Antibody swaps against an Smr domain-containing protein

The target is an Smr domain-containing protein from Lentisphaerota, possibly just one domain of it. Its modelled site combines strand residues, one face of a helix and several loops. The binder is an antibody Fv with a heavy chain (HC) and a light chain (LC). All structures and binding effects described here are computed predictions, and none is measured.

Target sequence: MSSKKNKKVMYHYDMELDLHGCNAEDAIVLLDRTILANENSSIMVIHGKGSGILRRAVRDFLKGNRFVRDVHYGEDINIIGADGITVVYTL

Starting binder: VH: EVQLVQSGAEVKKPGSSVKVSCKASGGIFSLFYISWVRQAPGQGLEWMGGINLFTGAANYAQKFQGRVTITADESTSTAYMELSSLRSEDTAVYYCARKDIIIRSYFKSWGQGTLVTVSS VL: NFMLTQPHSVSESPGKTVTISCTRSSGSIEDLFLYWYQQRPGSAPTTVIYRADYRPSGVPDRFSGSIDSSSNSASLTISGLKTEDEADYYCQSTEIDDGYIVFGGGTKLTVL

The two are predicted to dock like this:
Amino acid sequence: MSSKKNKKVMYHYDMELDLHGCNAEDAIVLLDRTILANENSSIMVIHGKGSGILRRAVRDFLKGNRFVRDVHYGEDINIIGADGITVVYTL
Amino acid sequence: EVQLVQSGAEVKKPGSSVKVSCKASGGIFSLFYISWVRQAPGQGLEWMGGINLFTGAANYAQKFQGRVTITADESTSTAYMELSSLRSEDTAVYYCARKDIIIRSYFKSWGQGTLVTVSS
Amino acid sequence: NFMLTQPHSVSESPGKTVTISCTRSSGSIEDLFLYWYQQRPGSAPTTVIYRADYRPSGVPDRFSGSIDSSSNSASLTISGLKTEDEADYYCQSTEIDDGYIVFGGGTKLTVL
Repeated sequence: MSSKKNKKVMYHYDMELDLHGCNAEDAIVLLDRTILANENSSIMVIHGKGSGILRRAVRDFLKGNRFVRDVHYGEDINIIGADGITVVYTL
Repeated sequence: EVQLVQSGAEVKKPGSSVKVSCKASGGIFSLFYISWVRQAPGQGLEWMGGINLFTGAANYAQKFQGRVTITADESTSTAYMELSSLRSEDTAVYYCARKDIIIRSYFKSWGQGTLVTVSS
Repeated sequence: NFMLTQPHSVSESPGKTVTISCTRSSGSIEDLFLYWYQQRPGSAPTTVIYRADYRPSGVPDRFSGSIDSSSNSASLTISGLKTEDEADYYCQSTEIDDGYIVFGGGTKLTVL
């Protein structure tokens, strides 16, 4: 199998946070708790595309967060799930 | 280790309802997603629905929308699946399975299964 | 609404390699997280692959998974087949956007 076709599949992360069924307020509570509880970790946040409300809430919360080292949007890193995913690196 | 223990086998008449329980021991119940999957004799696995225990929101397979209700009681760490208007083709083994919302999102624990037989 | 299509049965000799396919009927396989389960008669399923190609702790490294976007399919590959691998295998998808779950029809693996 050639490795040069589509690199979209195999992104590694330490843990997942599945926000299906959450409104924005509940999602941010879970996200905040997860970031604070998991130092020096990579978290794949699953928020979906939907109307974009949950995605925006998550990504806005992450901007300037003092406990976040880096944020990669799924559409920018060629991961399965694309813009339904955000990867967070914690301090 | 999280264990899921389901209620015992049931024999039901057509047109009635059945409510199967799934009690979790271990873990943090409010951080589980509990899924219900059934398997008719000699058949494959069929997803019925599940519940996010942090929010209390349930989601359902289209085939079962309107006949299935999935609920939970945090005080007893127990999830429930109720299927109404039973027919003979609802005879199956009903499984609950859980995944963690936060840590690793795959179905790590399965209940032992509950045989529901629908006969006249 | 889509189906995940698997071959009904596959067979292969001990020590050889088998691949079980799981093809999405409509929409892109890239919109799904894919999982694989092993089920022996009379037992609940167990997860052997999650997120397309990750193995749970305790699953031998001879089990592997992959996605092929060009064929719109996922695959479970079992190398070094053992008689204990004889079981039913199911793929399962989770929609990334809403968490909706679909199971494939299942594949009976016979180890000759």

Residues are numbered sequentially along each chain, not by an antibody scheme. HC CDR3 runs along the target strand carrying E16 and D18, while HC CDR2 meets target H20 to C22 and the adjoining helix. The LC faces target M44, I46, I80 and nearby loops. Each mutant is made from and compared with the reference, the best design so far, which is initially the starting binder.

Problem: If LC D97T goes into the binder, is the predicted complex more or less stable?

Solution: Much less stable, so the reference stays. In CDR3, LC D97 lies against target K49 and hydrogen-bonds to its backbone. An acidic side chain plausibly suits this lysine-bearing loop better than neutral threonine, but the mutant cannot be placed reliably on the target, so its contacts are unknown.

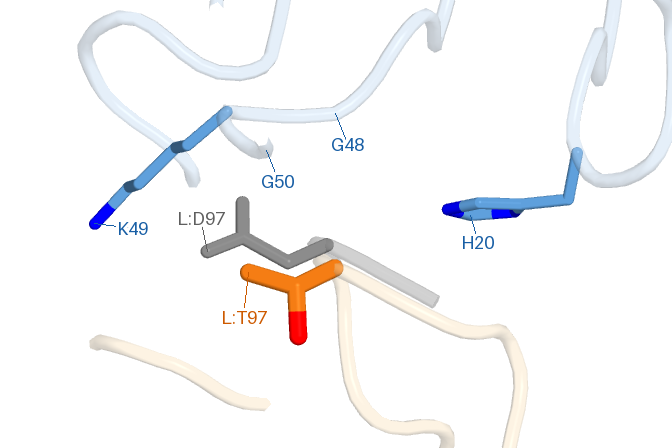
LC D97T near target H20 and G48 to G50, with the old side chain gray, the new one orange and target residues blue. Here and below, any dashes link polar atoms that lie close in one sampled model; some don't hold up in repeat predictions, and the text doesn't count them.

Problem: Does predicted binding survive HC I103G intact?

Solution: Yes, and it improves greatly, making this mutant the reference. Both residues form a backbone-to-backbone hydrogen bond with target E16, so the contacts do not explain the gain. Glycine may let CDR3 follow the strand with less strain.

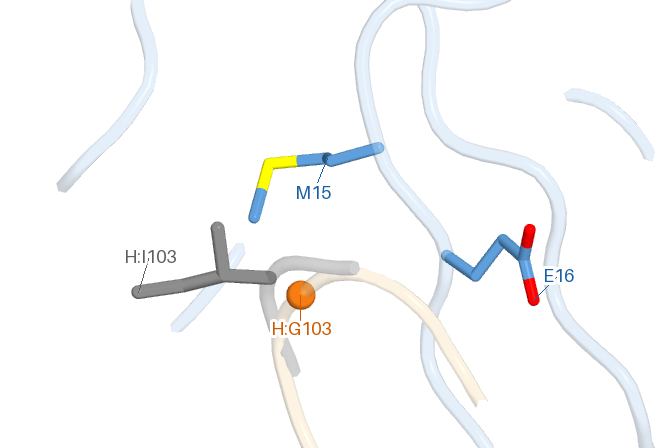
HC I103G beside target M15 and E16.

Problem: Does LC D53I hurt predicted binding?

Solution: No, it helps, and the swap is kept. In the reference, LC D53 in CDR2 has no consistent partner, whereas isoleucine rests on target M10. Methionine's nonpolar side chain probably prefers hydrocarbon to a short, charged neighbour.

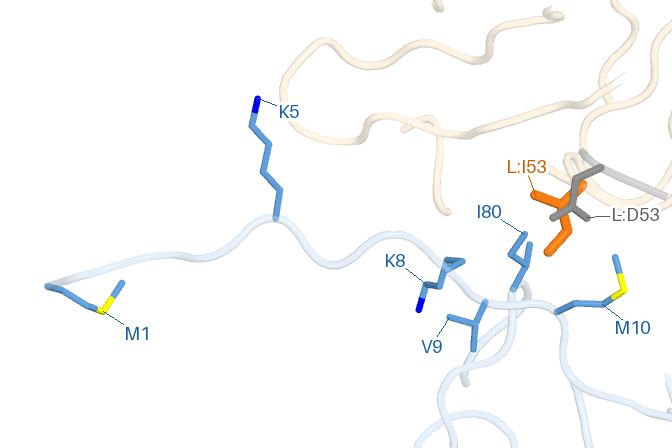
LC D53I with target K8, V9, M10 and I80.

Problem: With HC I102V, is the modelled complex more or less stable?

Solution: About equally stable, and the reference stands. HC I102 in CDR3 only grazes target M15 to L17, L30 and T34. Valine, one carbon smaller, keeps these faint contacts except L30, so little seems to depend on that carbon.

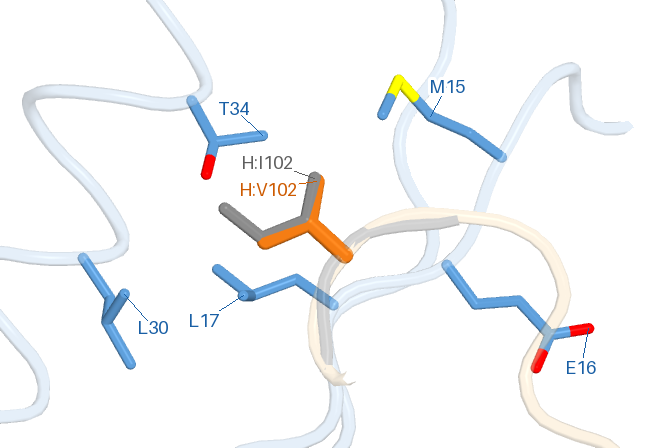
HC I102V with target M15 to L17, L30 and T34.

Problem: Is binding expected to survive LC Y54F intact?

Solution: Yes, intact, though the swap is not kept. The CDR2 tyrosine contacts target M10 and Y13 and hydrogen-bonds to the Y11 backbone. Phenylalanine, lacking the hydroxyl, merely brushes target V9, and HC S105 loses its bond to target D18. New packing may compensate: HC A57 on target G21, and LC E30 on target K8 and I80.

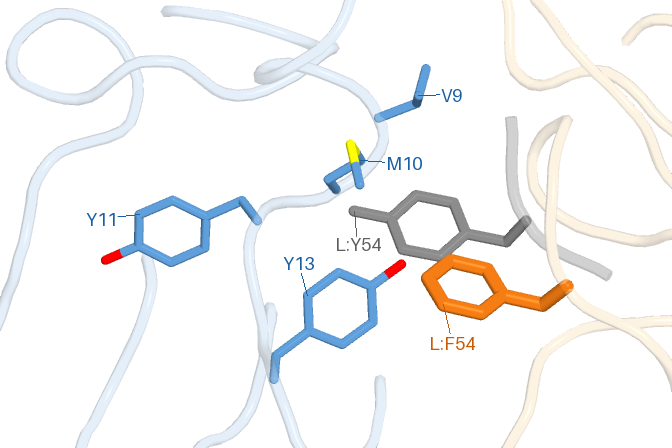
LC Y54F with target V9, M10, Y11 and Y13.

Problem: Does HC L31F + HC S105N hurt computed binding?

Solution: Yes, badly, and neither swap is kept. In CDR1, HC L31 skims target L30 and R33, while phenylalanine settles against L30. In CDR3, asparagine retains serine's hydrogen bond to target D18, but the bond from its own backbone to target E16 gives way to packing. HC I102 also gains contact with target L17. Disturbed bonding along the strand may outweigh the added packing, but either swap could be responsible.

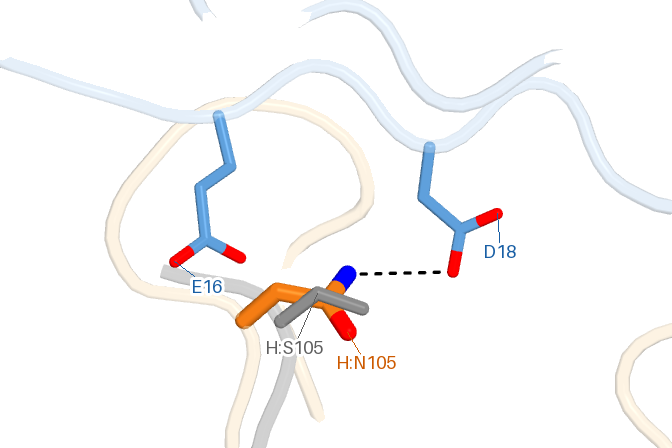
HC S105N beside target E16 and D18.

Problem: If the binder takes LC T94E, is the predicted complex more or less stable?

Solution: About equally stable, so the reference is unchanged. The CDR3 threonine hardly reaches target H20. Glutamate lies against it, but also brings a negative charge near target D18, and these effects may cancel. Elsewhere, HC R104 gains a hydrogen bond to the target Y13 backbone, while LC R51 loses contact with target M44.

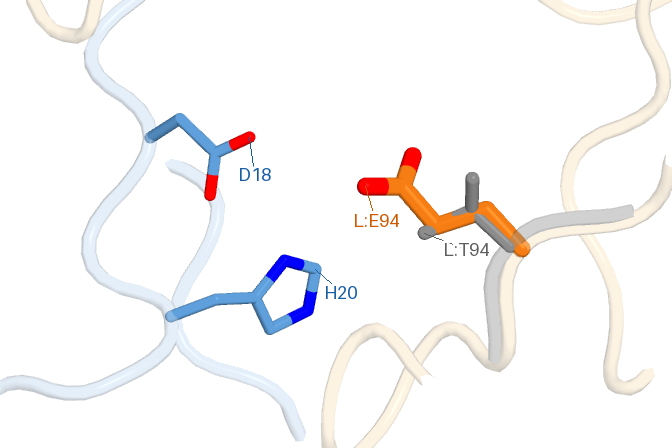
LC T94E with target D18 and H20.

Problem: Does modelled binding survive HC R104P intact?

Solution: No, it weakens, and arginine stays. HC R104 hydrogen-bonds to the backbone of target D14, whereas proline only grazes target E16. Proline also restricts the backbone and lacks an amide hydrogen, which may sit poorly in a CDR3 segment paired with a strand.

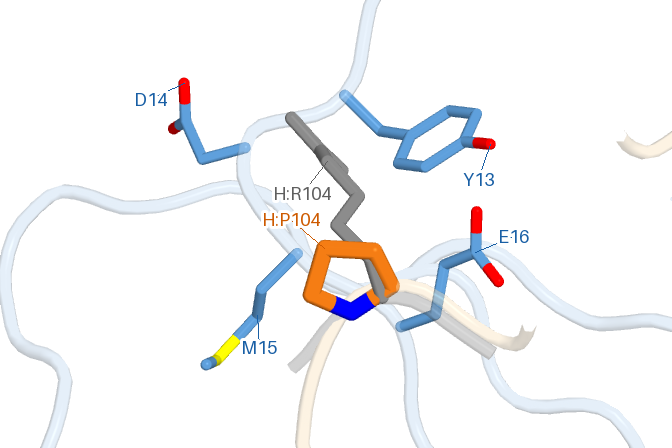
HC R104P alongside target Y13 to E16.

Problem: Is LC A52F + LC D98T predicted to hurt binding?

Solution: No, it helps, and both swaps enter the reference. In CDR2, alanine scarcely reaches target I80, while phenylalanine packs against both M10 and I80. LC position 98 in CDR3 only brushes target H20 either way. HC A57, I101 and I102 gain packing on target G21, L30 and T34 respectively, while LC Y54 loses it on target Y13. Covering the nonpolar patch is a plausible cause, but neither swap is tested alone.

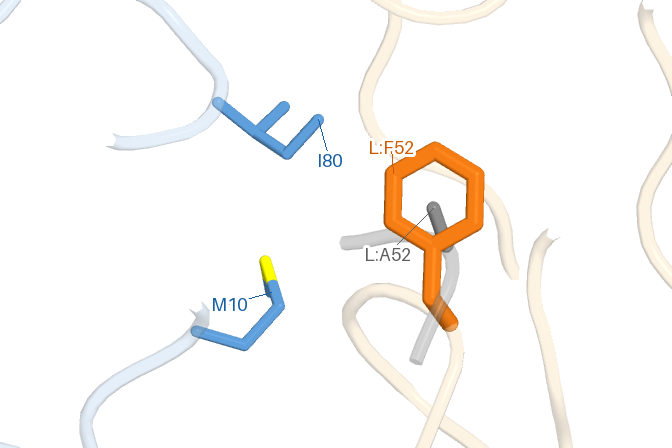
LC A52F with target M10 and I80.

Problem: With LC G99L, is the computed complex more or less stable?

Solution: Much less stable, so glycine stays. The backbone of LC G99 hydrogen-bonds to target H20. Leucine trades that bond for packing on H20, and HC A57 loses contact with target G21. This part of LC CDR3 probably needs glycine's small size or flexibility to present its backbone.

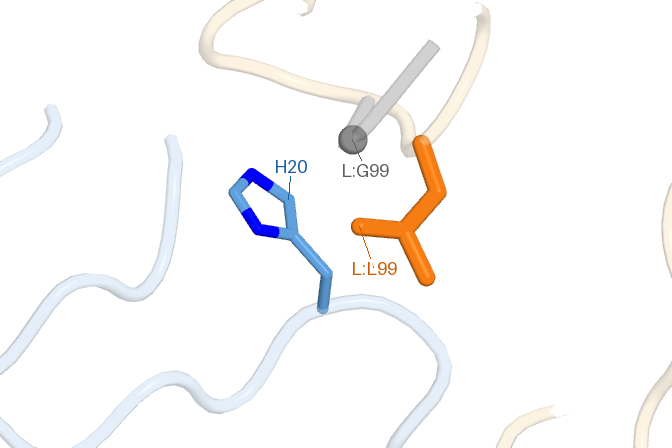
LC G99L beside target H20.

Problem: Does predicted binding survive HC S105H + LC F52I intact?

Solution: No, it weakens, and the pair is dropped. Histidine preserves serine's hydrogen bonds to target E16 and D18 and adds packing on both and on I46. Isoleucine, like phenylalanine, contacts target M10 and I80. However, LC F33 loses contact with target I85, and LC Y54 loses its bond to the target H12 backbone. The LC may shift slightly, through either swap or both.

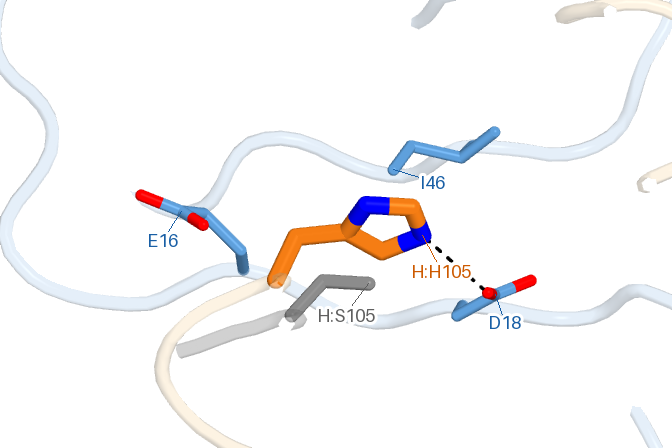
HC S105H with target E16, D18 and I46.

Problem: Does LC I53R hurt modelled binding?

Solution: No, it is essentially unchanged, and isoleucine stays. Both side chains rest on target M10, arginine presumably through its hydrocarbon stem, so reach may be what sets them apart from aspartate. Target H12 gains a hydrogen bond with LC Y50 and loses its backbone bond with LC Y54.

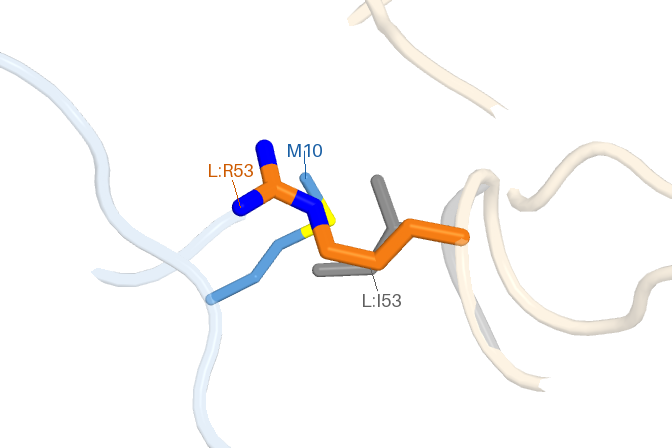
LC I53R beside target M10.

Problem: If HC T55W goes in, is the complex expected to be more or less stable?

Solution: Far less stable, so the reference holds. The CDR2 threonine hydrogen-bonds to the target G21 backbone and sits against C22 and D26. Tryptophan spreads over target G21, C22, N23 and D26 without that bond. HC F54, I101 and I102 lose packing on target V29, L30 and T34 respectively, suggesting that the bulky ring pushes the HC away from the helix.

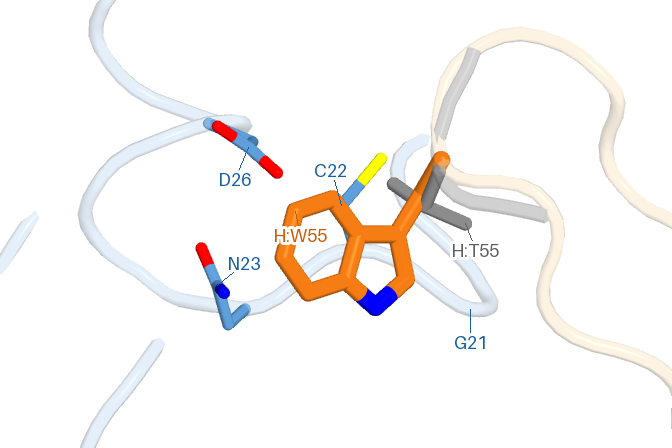
HC T55W with target G21, C22, N23 and D26.

Problem: Does computed binding survive HC R104I intact?

Solution: Yes, intact, though the reference keeps arginine. Its hydrogen bonds to the target Y13 and D14 backbones give way to isoleucine packing on E16, while LC R51 shifts its packing from target E16 to Y13. Those bonds thus appear replaceable, which points to backbone restriction as proline's likelier drawback.

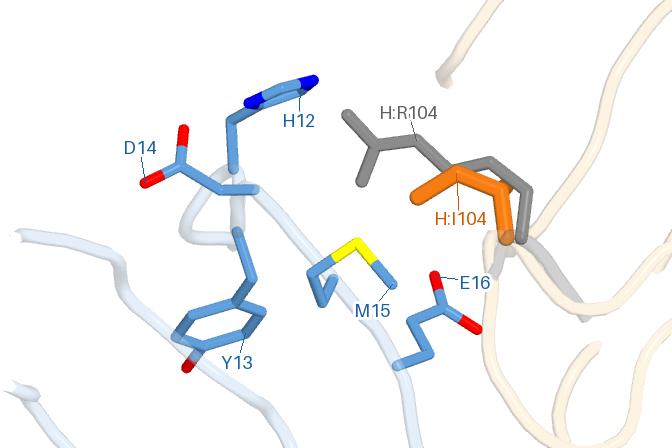
HC R104I alongside target H12 to E16.

Problem: Does HC F54I hurt predicted binding?

Solution: Yes, severely, and phenylalanine stays. Its ring extends from CDR2 across target D26, V29 and L30, whereas isoleucine reaches only L30. HC T55, A57 and I101 also lose packing on target D26, G21 and L30 respectively. The broad, flat ring probably helps seat its neighbours as well as covering the helix.

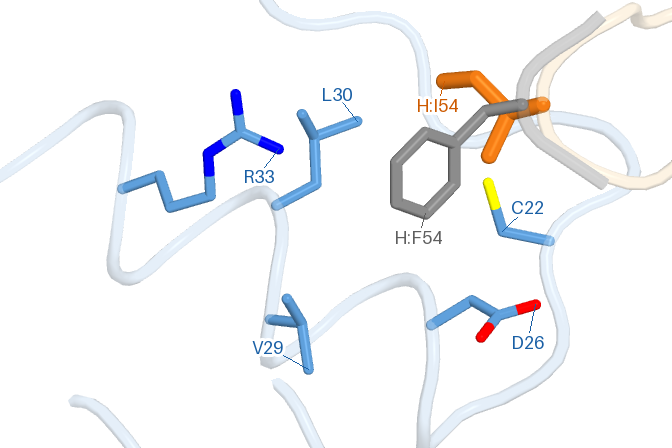
HC F54I with target D26, V29, L30 and R33.

The best design in this series carries HC I103G + LC A52F + LC D53I + LC D98T. It ranks far above the start in predicted binding, and its interface is modelled with confidence.

Final binder: VH: EVQLVQSGAEVKKPGSSVKVSCKASGGIFSLFYISWVRQAPGQGLEWMGGINLFTGAANYAQKFQGRVTITADESTSTAYMELSSLRSEDTAVYYCARKDIIGRSYFKSWGQGTLVTVSS VL: NFMLTQPHSVSESPGKTVTISCTRSSGSIEDLFLYWYQQRPGSAPTTVIYRFIYRPSGVPDRFSGSIDSSSNSASLTISGLKTEDEADYYCQSTEIDTGYIVFGGGTKLTVL

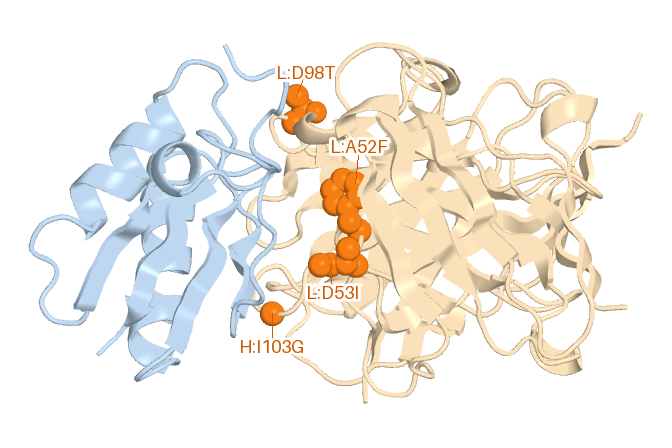
The final complex, with the target pale blue, the binder pale orange and side chains that differ from the start as orange spheres.

Along the target strand, the predictions favor backbone pairing through HC I101 and G103, with glycine much preferred to isoleucine at 103. Basic HC K99 and LC R51 form salt bridges with target D18 and E16 respectively, although neither is varied. HC 104 accepts arginine or isoleucine. Serine is the safer choice at HC 105, though its alternatives appear only in double mutants.

At the helix and polar loops, they favor aromatic HC F54 and small hydrogen-bonding residues: HC T55, LC D97 and LC G99. Around target M10 and I80, they favor a side chain long enough to pack at LC 53 and, less certainly, phenylalanine at LC 52, whose gain comes together with LC D98T.

The predictions argue against proline at HC 104, trading the HC 54 ring for isoleucine or the LC 97 acid for threonine, and bulk at HC 55 or LC 99, where added packing comes at the cost of a hydrogen bond.